Engineer: The target is a bacterial iron-sulfur cluster assembly accessory protein. Its site spans several strands and neighbouring helices, mixing hydrophobic and acidic side chains.

Target sequence: MSYAITLTEKAAEEFKQMQKEEKKEGYGIKFDIFPAGCSGFQYFMDFAKEADSSDETVESEGLKIFIPKESLPLVNDCKIDYIEDEDGFKIDNPNLTSGGGGCGSGGCGSCESGCGS

Starting antibody Fv: VH: QVQLVQSGAEVKKPGSSVKVSCKASGYRLSNYAIEWVRQAPGQGLEWMGIISLIMLFKDYNQRFKGRVTITADESTSTAYMELSSLRSEDTAVYYCARVHLIFGTYLELWGQGTLVTVSS VL: DIVMTQTPLSLSVTPGQPASISCRSSQSVLSISGINLLHWYLQKPGQSPQLLIYEASNRFSGVPDRFSGSGSGTDFTLKISRVEAEDVGVYYCMQSLELPATFGQGTKLEIK

Modelled complex:
Amino acid sequence: MSYAITLTEKAAEEFKQMQKEEKKEGYGIKFDIFPAGCSGFQYFMDFAKEADSSDETVESEGLKIFIPKESLPLVNDCKIDYIEDEDGFKIDNPNLTSGGGGCGSGGCGSCESGCGS
Amino acid sequence: QVQLVQSGAEVKKPGSSVKVSCKASGYRLSNYAIEWVRQAPGQGLEWMGIISLIMLFKDYNQRFKGRVTITADESTSTAYMELSSLRSEDTAVYYCARVHLIFGTYLELWGQGTLVTVSS
Amino acid sequence: DIVMTQTPLSLSVTPGQPASISCRSSQSVLSISGINLLHWYLQKPGQSPQLLIYEASNRFSGVPDRFSGSGSGTDFTLKISRVEAEDVGVYYCMQSLELPATFGQGTKLEIK
Repeated sequence: MSYAITLTEKAAEEFKQMQKEEKKEGYGIKFDIFPAGCSGFQYFMDFAKEADSSDETVESEGLKIFIPKESLPLVNDCKIDYIEDEDGFKIDNPNLTSGGGGCGSGGCGSCESGCGS
Repeated sequence: QVQLVQSGAEVKKPGSSVKVSCKASGYRLSNYAIEWVRQAPGQGLEWMGIISLIMLFKDYNQRFKGRVTITADESTSTAYMELSSLRSEDTAVYYCARVHLIFGTYLELWGQGTLVTVSS
Repeated sequence: DIVMTQTPLSLSVTPGQPASISCRSSQSVLSISGINLLHWYLQKPGQSPQLLIYEASNRFSGVPDRFSGSGSGTDFTLKISRVEAEDVGVYYCMQSLELPATFGQGTKLEIK
């Protein structure tokens, strides 16, 4: 199975600048997703010095990306871009139908009593 | 020094709105998400919502039924929480907190809190 | 919403003795990647909460090693191996798997 996570040049430049600001030059990017019932999912990203034993490593634009093997089906073929006009990252995830950011804008309509899943 | 500094205590009347500010210093606001949590007197902690400028993301606790609005201004390094249609039950200390690096799930740095008192 | 239940709600400990706080969630907070999205905070008297333990068992930077976290899925424990006077306050667990994030009711720790 081929795994691909793609950073645009702009996204990679911004991650490298953030690494410099946080004094984590040379680190990779831990990338994960937390599927949640009512909200759908949440993304996780952090700078990590090395991959965990359960991670797959992919490389894009000179950056290493560490993805837990169990999460790969949900994040494979993601494209991470940086949108200059909005000063933020955008994740285009073909494995998900809606709510790309996942946290609370979509889901089961009402979460007052939980969504039952 | 990395810190979050919130605006001062406020006394409000029922039916009005309050806007609490949370200024980040020692780091760039856009690199981290900010969450808002409140604590009524003698009570526990209640999550209100999140904003992430760099992830272009917001979400709110539905129990506030659209009364809460969270915004941020990167140019002033300040996040804001506005709560409208205030009730006496909204009397609480309001905290902003920074999520761990880029986009995480736990609250690693907290502001000092802002007491909002709602009384007639 | 995921309900977090802490026990005990109040705890009085002789200095130098251990303390243990339980947190139970109404549904699993374990992610598909095997991460427990359960965190512990301490609110000392008159202060903001501060992070102690993230992802069930990881001590946050600067937290003394007398604090430890354990558990998985729905049942979690915070332990203090030797309670000191500076440990007084209210301890909260929090889940972050599902929004809204939710906290336990808190456990007040006092020195007797």

Analyst: All structures and binding changes here are computed predictions, not laboratory measurements. H: and L: mark the binder's heavy and light chains, numbered sequentially; unprefixed residues are the target's. Each variant is made from the baseline, the best design so far.

Engineer: H:Gly104 in CDR-H3 only grazes Phe44. How would H:p.Gly104Val change predicted engagement?

Analyst: It leaves it about unchanged, so the baseline stays. Valine brushes Gln42 and H:Thr105 loses Phe34, suggesting little use for the added bulk.

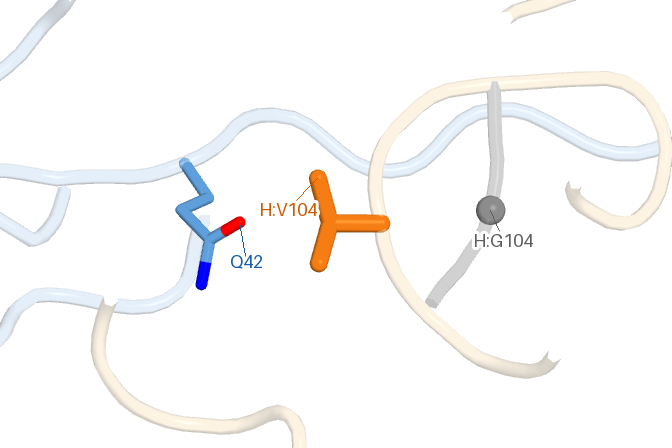
H:p.Gly104Val near Gln42, with the old binder laid onto the new pose: old residue gray, new orange, target blue. Dashes in these pictures mark polar contacts in a single prediction; only those that persist from model to model count as bonds in the text.

Engineer: H:Lys58 in CDR-H2 has no lasting contact. Does H:p.Lys58Tyr make a weaker binder in the predictions?

Analyst: Not weaker, just equivalent, and it isn't kept. Tyrosine meets Gly109 in the glycine-rich tail, probably too flexible to offer much grip.

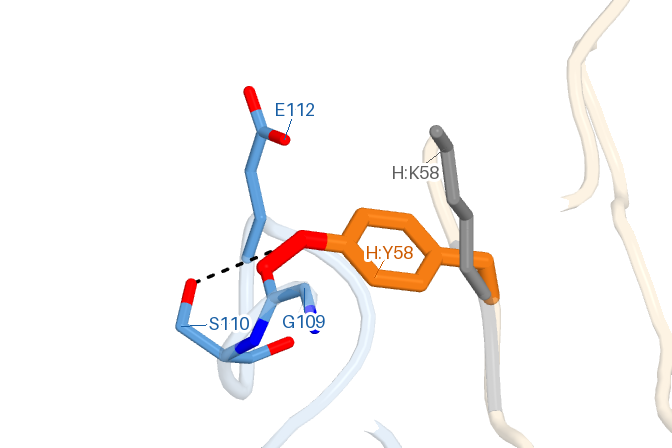
H:p.Lys58Tyr with Gly109, Ser110 and Glu112.

Engineer: Neighbouring H:Phe57 also lacks a regular partner. Is the target predicted to be held more firmly with H:p.Phe57Ser?

Analyst: No, far less firmly. Serine finds no partner either, and small changes elsewhere don't explain the drop. The ring may support the loop's shape.

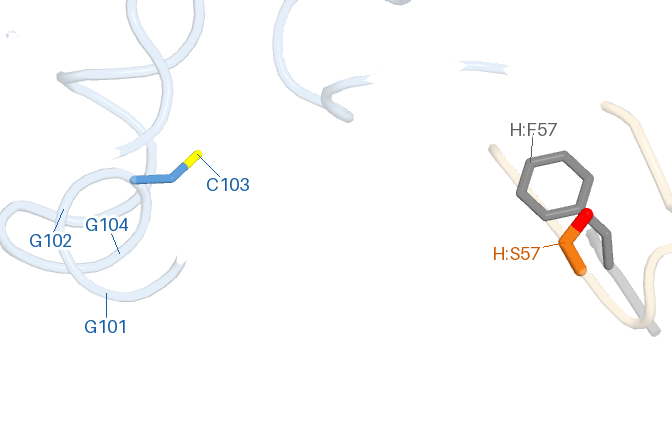
H:p.Phe57Ser with target residues Gly101 through Gly104.

Engineer: H:Asn31 in CDR-H1 touches Met18 and hydrogen-bonds to Glu21. After H:p.Asn31Tyr, how well should the Fv bind?

Analyst: Far better, by prediction, making this the baseline. Tyrosine keeps that hydrogen bond and lies across Met18, Glu21 and Glu22. Covering more helix apparently outweighs losing H:Arg28's salt bridge to Glu14.

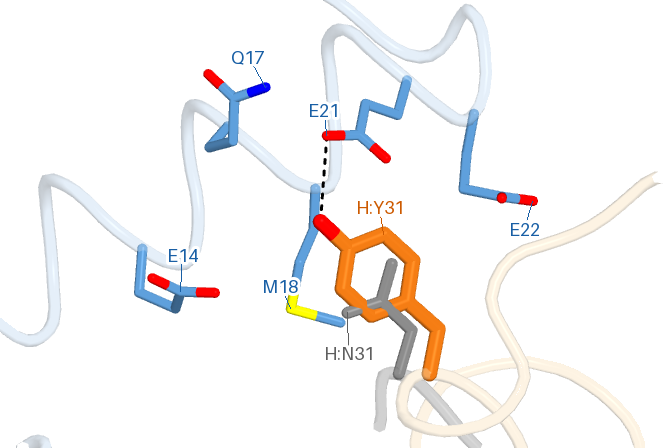
H:p.Asn31Tyr with Met18, Glu21 and Glu22.

Engineer: With H:Tyr31 covering those helix residues, does H:p.Tyr31Arg leave predicted binding better or worse?

Analyst: Far worse. Arginine retains Met18 and forms a salt bridge with Glu21, but stops resting against the glutamates. Charge pairing seems a poor substitute for the ring's broad face.

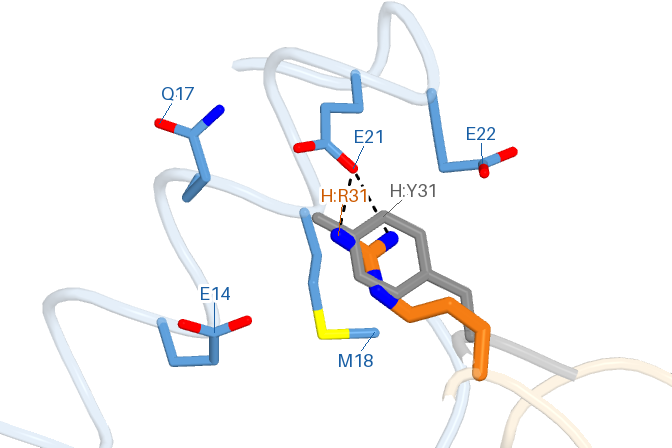
H:p.Tyr31Arg with Met18, Glu21 and Glu22.

Engineer: H:Lys58 remains unengaged, while L:Leu37 in CDR-L1 touches Phe34. Describe predicted affinity after H:p.Lys58Leu with L:p.Leu37Ile.

Analyst: It rises, and both swaps enter the baseline. H:Leu58 has no consistent partner and L:Ile37 still meets Phe34. Elsewhere, H:Ile102 gains a backbone hydrogen bond with Met45, while H:Met55 loses Ile91. CDR-H3 may sit better, but neither swap can be credited alone.

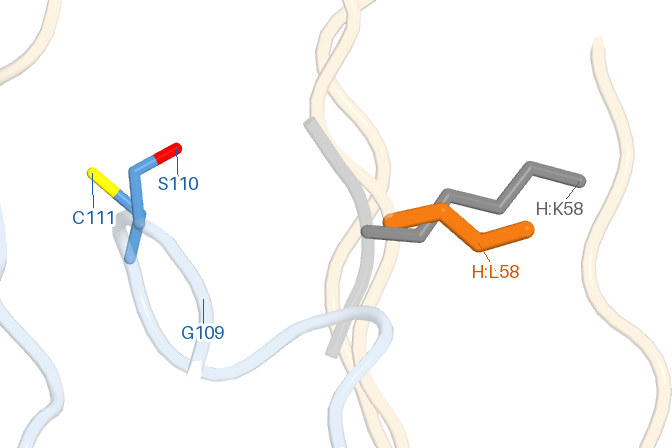
H:p.Lys58Leu with Gly109, Ser110 and Cys111.

Engineer: H:Leu56 rests against Glu86 and Gly88, and H:Leu101 against Glu22 and Phe47. How would H:p.Leu56His with H:p.Leu101Arg change engagement?

Analyst: They greatly weaken predicted engagement. Histidine keeps both partners and hydrogen-bonds to Glu86's backbone. Arginine pairs with Asp46, but abandons Glu22 and Phe47 and approaches Lys24. Lost hydrophobic contact and charge repulsion could both contribute, though the swaps aren't separated.

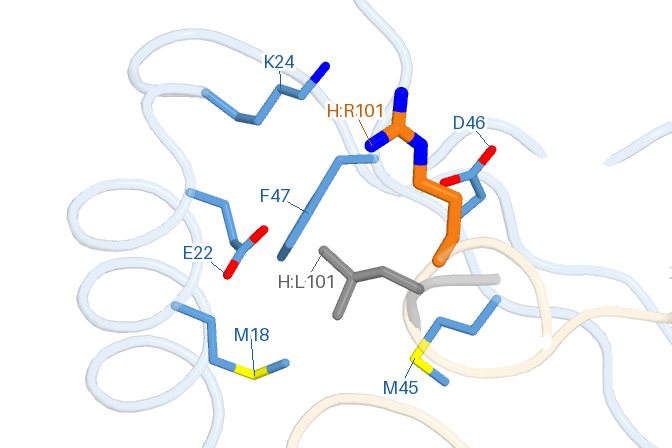
H:p.Leu101Arg with Glu22, Lys24, Asp46 and Phe47.

Engineer: H:Tyr31 covers the helix, and L:Ser31 touches Phe34. Do H:p.Tyr31Lys and L:p.Ser31His make a weaker binder?

Analyst: Yes, much weaker, as modelled. Lysine keeps Met18 but turns to Glu14 and Tyr82, while histidine adds a hydrogen bond to Ile33's backbone. The Fv settles differently and H:His100 loses its bond to Asp46, so the new polar contacts may come at the expense of overall fit.

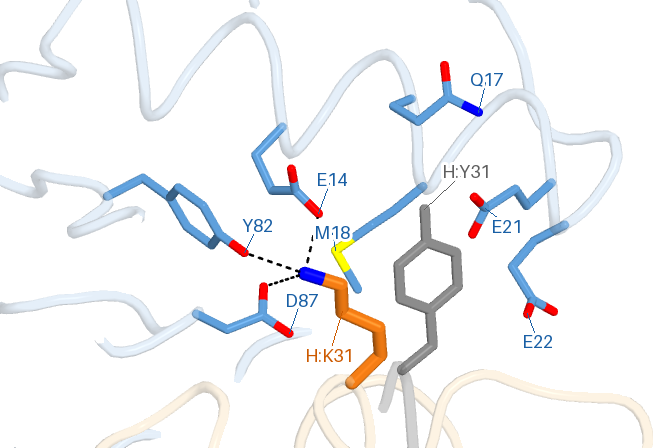
H:p.Tyr31Lys with Glu14, Met18 and Tyr82.

Engineer: H:Ser30 has no persistent contact. Does H:p.Ser30Lys leave the target bound more firmly?

Analyst: No, about as firmly in the prediction, so serine stays. Lysine forms salt bridges with Glu14 and Asp87 and hydrogen-bonds to Tyr82, while H:Ile102 loses Phe15 and its Met45 backbone bond. The gains and losses may cancel.

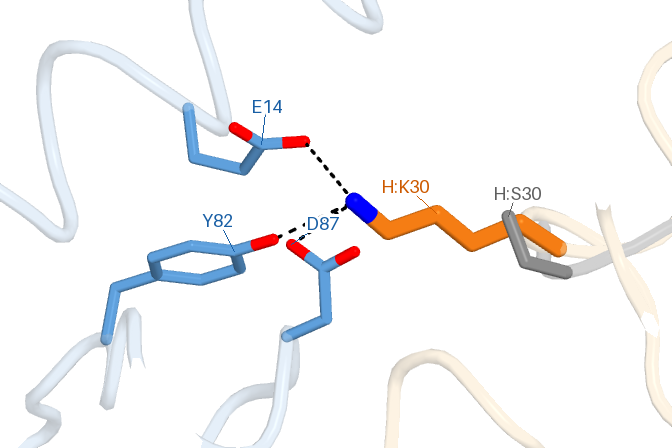
H:p.Ser30Lys with Glu14, Tyr82 and Asp87.

Engineer: H:Tyr32 hydrogen-bonds to Glu22, and H:Ile102 nestles among Phe15, Met18, Met45, Asp46 and Phe47. After H:p.Tyr32Asn with H:p.Ile102Asn, how well should it bind?

Analyst: Far less well, by prediction. Neither asparagine holds a contact, and the Fv moves on the target. A polar amide probably suits that hydrophobic patch poorly, though losing the tyrosine may matter too.

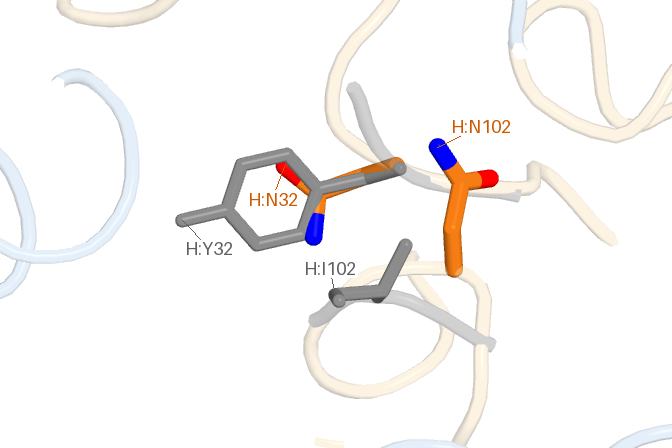
H:p.Ile102Asn and H:p.Tyr32Asn, with the old binder laid onto the new pose and no target residue near enough to draw.

Engineer: In CDR-L3, L:Ser96 and L:Leu97 hydrogen-bond to Gln42 through their backbones, and the leucine touches Phe34. Is predicted binding better or worse with L:p.Ser96Thr and L:p.Leu97Lys?

Analyst: Worse. Both bonds survive, but lysine misses Phe34, and H:Ile102 loses Phe15 and its Met45 backbone bond. Together the swaps plausibly loosen hydrophobic packing.

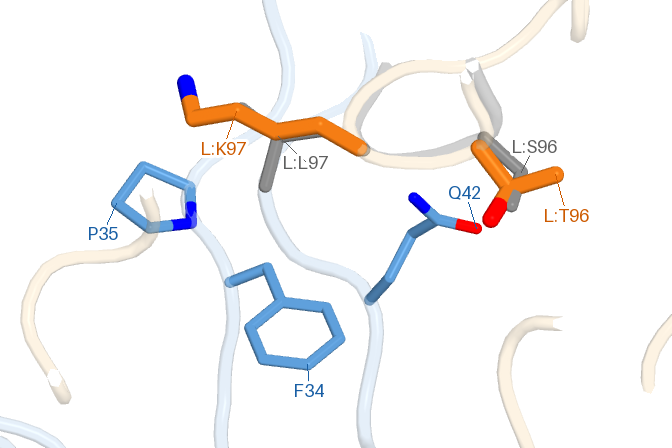
L:p.Leu97Lys and L:p.Ser96Thr with Phe34, Pro35 and Gln42.

Engineer: H:Phe103 lies against Tyr43 and pairs backbones with Met45; L:Ser33 hydrogen-bonds to Asp32 and touches Pro68. Describe predicted affinity after H:p.Phe103Arg with L:p.Ser33His.

Analyst: It falls sharply. No reliable arrangement of the complex emerges, so new contacts are unknown. Lost aromatic packing or crowding near Asp32 are only possibilities.

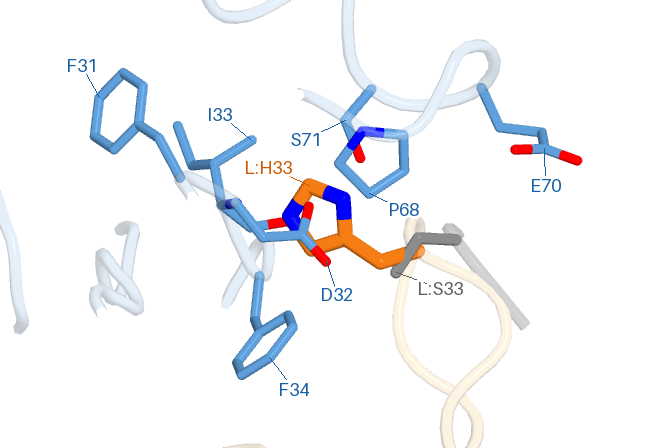
L:p.Ser33His laid onto the earlier design's pose, with Asp32, Phe34 and Pro68.

Engineer: H:Ile54 touches Phe89 and pairs with its backbone; H:His100 hydrogen-bonds to Asp46. How would H:p.Ile54Leu with H:p.His100Lys change engagement?

Analyst: They weaken modelled engagement. Leucine keeps Phe89 and adds Met18, and lysine forms a salt bridge with Asp46. However, H:Ile102 loses Phe15 and its Met45 backbone bond, suggesting that the pair unsettles CDR-H3.

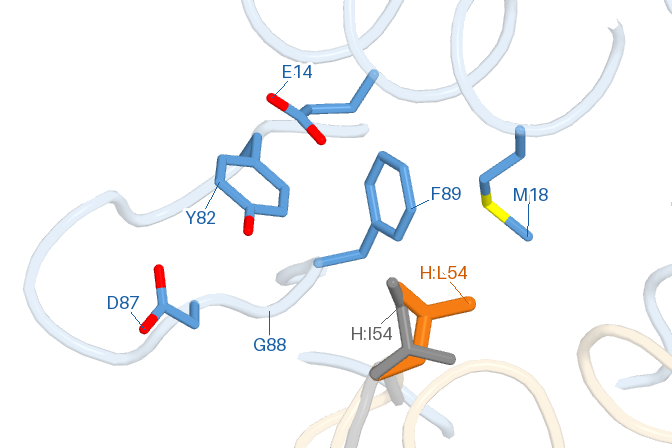
H:p.Ile54Leu with Met18, Gly88 and Phe89.

Engineer: H:Tyr31 spans Met18, Glu21 and Glu22. Does restoring the starting residue, H:p.Tyr31Asn, make a weaker binder?

Analyst: Yes, it is predicted to be weaker. Asparagine touches Met18 and hydrogen-bonds to both glutamates, which implies that tyrosine's advantage comes from the surface it covers.

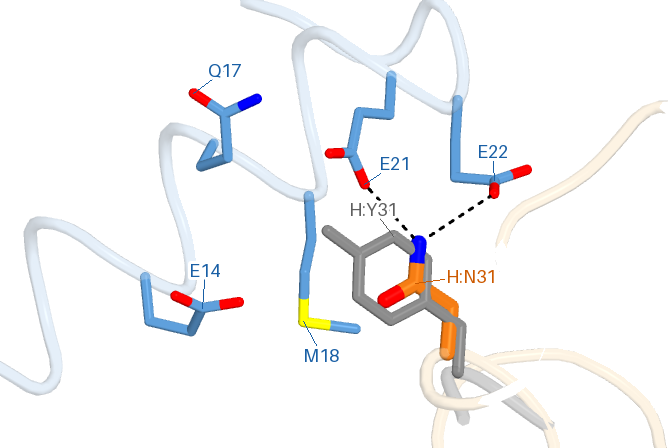
H:p.Tyr31Asn with Met18, Glu21 and Glu22.

Engineer: H:Met55 contacts Met45 and Phe89, and H:His100 bonds to Asp46. Is the target held more firmly with H:p.Met55Phe and H:p.His100Gly?

Analyst: No, less firmly, as computed. Phenylalanine adds Ile91, but glycine gives up Asp46 and H:Ile102 loses Phe15. The rigid ring, the missing bond or a floppier loop could be responsible.

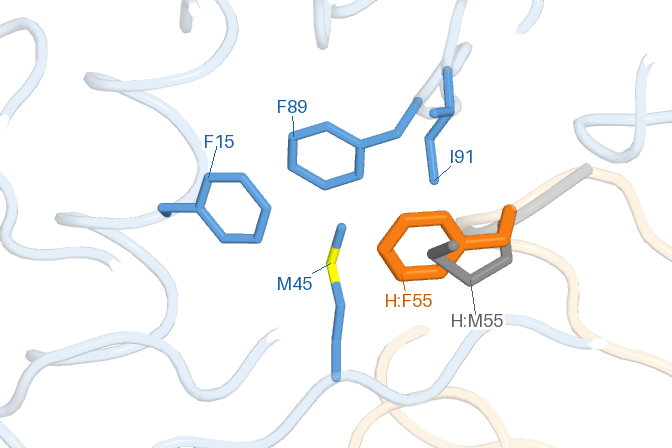
H:p.Met55Phe with Phe15, Met45, Phe89 and Ile91.

Engineer: H:Tyr31 hydrogen-bonds to Glu21, and L:Ser33 to Asp32. After H:p.Tyr31Phe with L:p.Ser33Tyr, how well should it bind?

Analyst: Predicted binding is far poorer, with a placement too uncertain to read contacts from. Phenylalanine lacks tyrosine's hydroxyl, and a ring may not fit where serine sits, but their effects can't be separated.

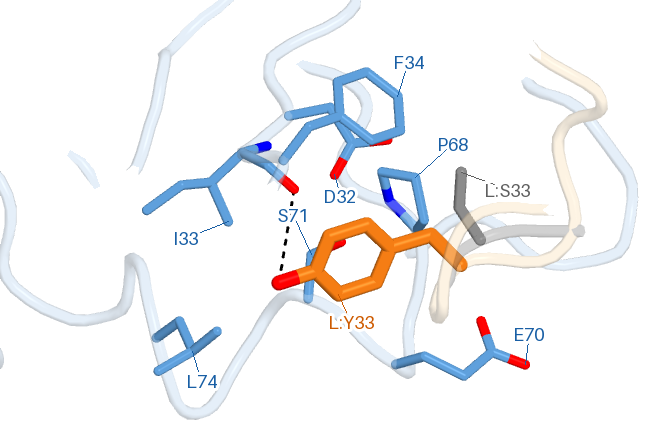
L:p.Ser33Tyr with Asp32, Pro68 and Ser71.

Engineer: H:Met55 lies against Met45 and Phe89. Does H:p.Met55Trp alone leave predicted binding better or worse?

Analyst: Worse. Tryptophan adds Phe15 and Ile91, while H:Ile102 loses Phe15, Met18 and its Met45 backbone bond. The large ring seems to compete with CDR-H3 for the same patch.

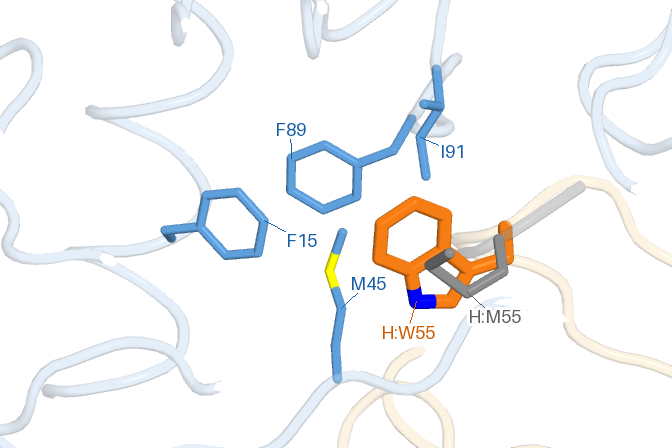
H:p.Met55Trp with Phe15, Met45, Phe89 and Ile91.

Engineer: Which design comes out best overall?

Analyst: The one carrying H:p.Asn31Tyr, H:p.Lys58Leu and L:p.Leu37Ile. It is predicted to bind far better than the start, with a confidently modelled interface.

Its sequence: VH: QVQLVQSGAEVKKPGSSVKVSCKASGYRLSYYAIEWVRQAPGQGLEWMGIISLIMLFLDYNQRFKGRVTITADESTSTAYMELSSLRSEDTAVYYCARVHLIFGTYLELWGQGTLVTVSS VL: DIVMTQTPLSLSVTPGQPASISCRSSQSVLSISGINILHWYLQKPGQSPQLLIYEASNRFSGVPDRFSGSGSGTDFTLKISRVEAEDVGVYYCMQSLELPATFGQGTKLEIK

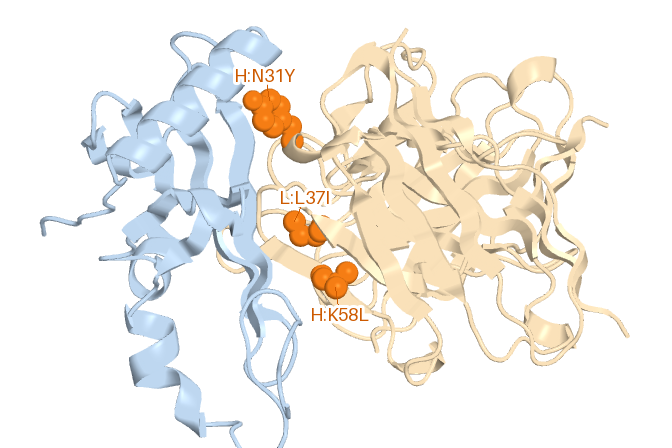
The whole final complex, target pale blue and binder pale orange, with side chains that differ from the start as orange spheres.

Engineer: What does this target want from a binder?

Analyst: The predictions favor a hydrophobic centre secured by backbone pairing: H:Ile102 and H:Phe103 along Met45, H:Ile54 along Phe89, H:Leu101 against Phe47, and flexible H:Met55 alongside. On the helix they favor tyrosine at H:31, offering both a broad ring and a hydrogen bond. H:Phe57 is worth keeping despite having no direct contact.

With evidence only from paired swaps, they also favor retaining the hydrogen-bonding H:Tyr32 and H:His100, small L:Ser33 by Asp32, and aliphatic L:Ile37 and L:Leu97 around Phe34. They disfavor extra bulk at H:55 and trading packed side chains for charged ones. Although the site is acidic, no variant that adds a salt bridge improves predicted binding.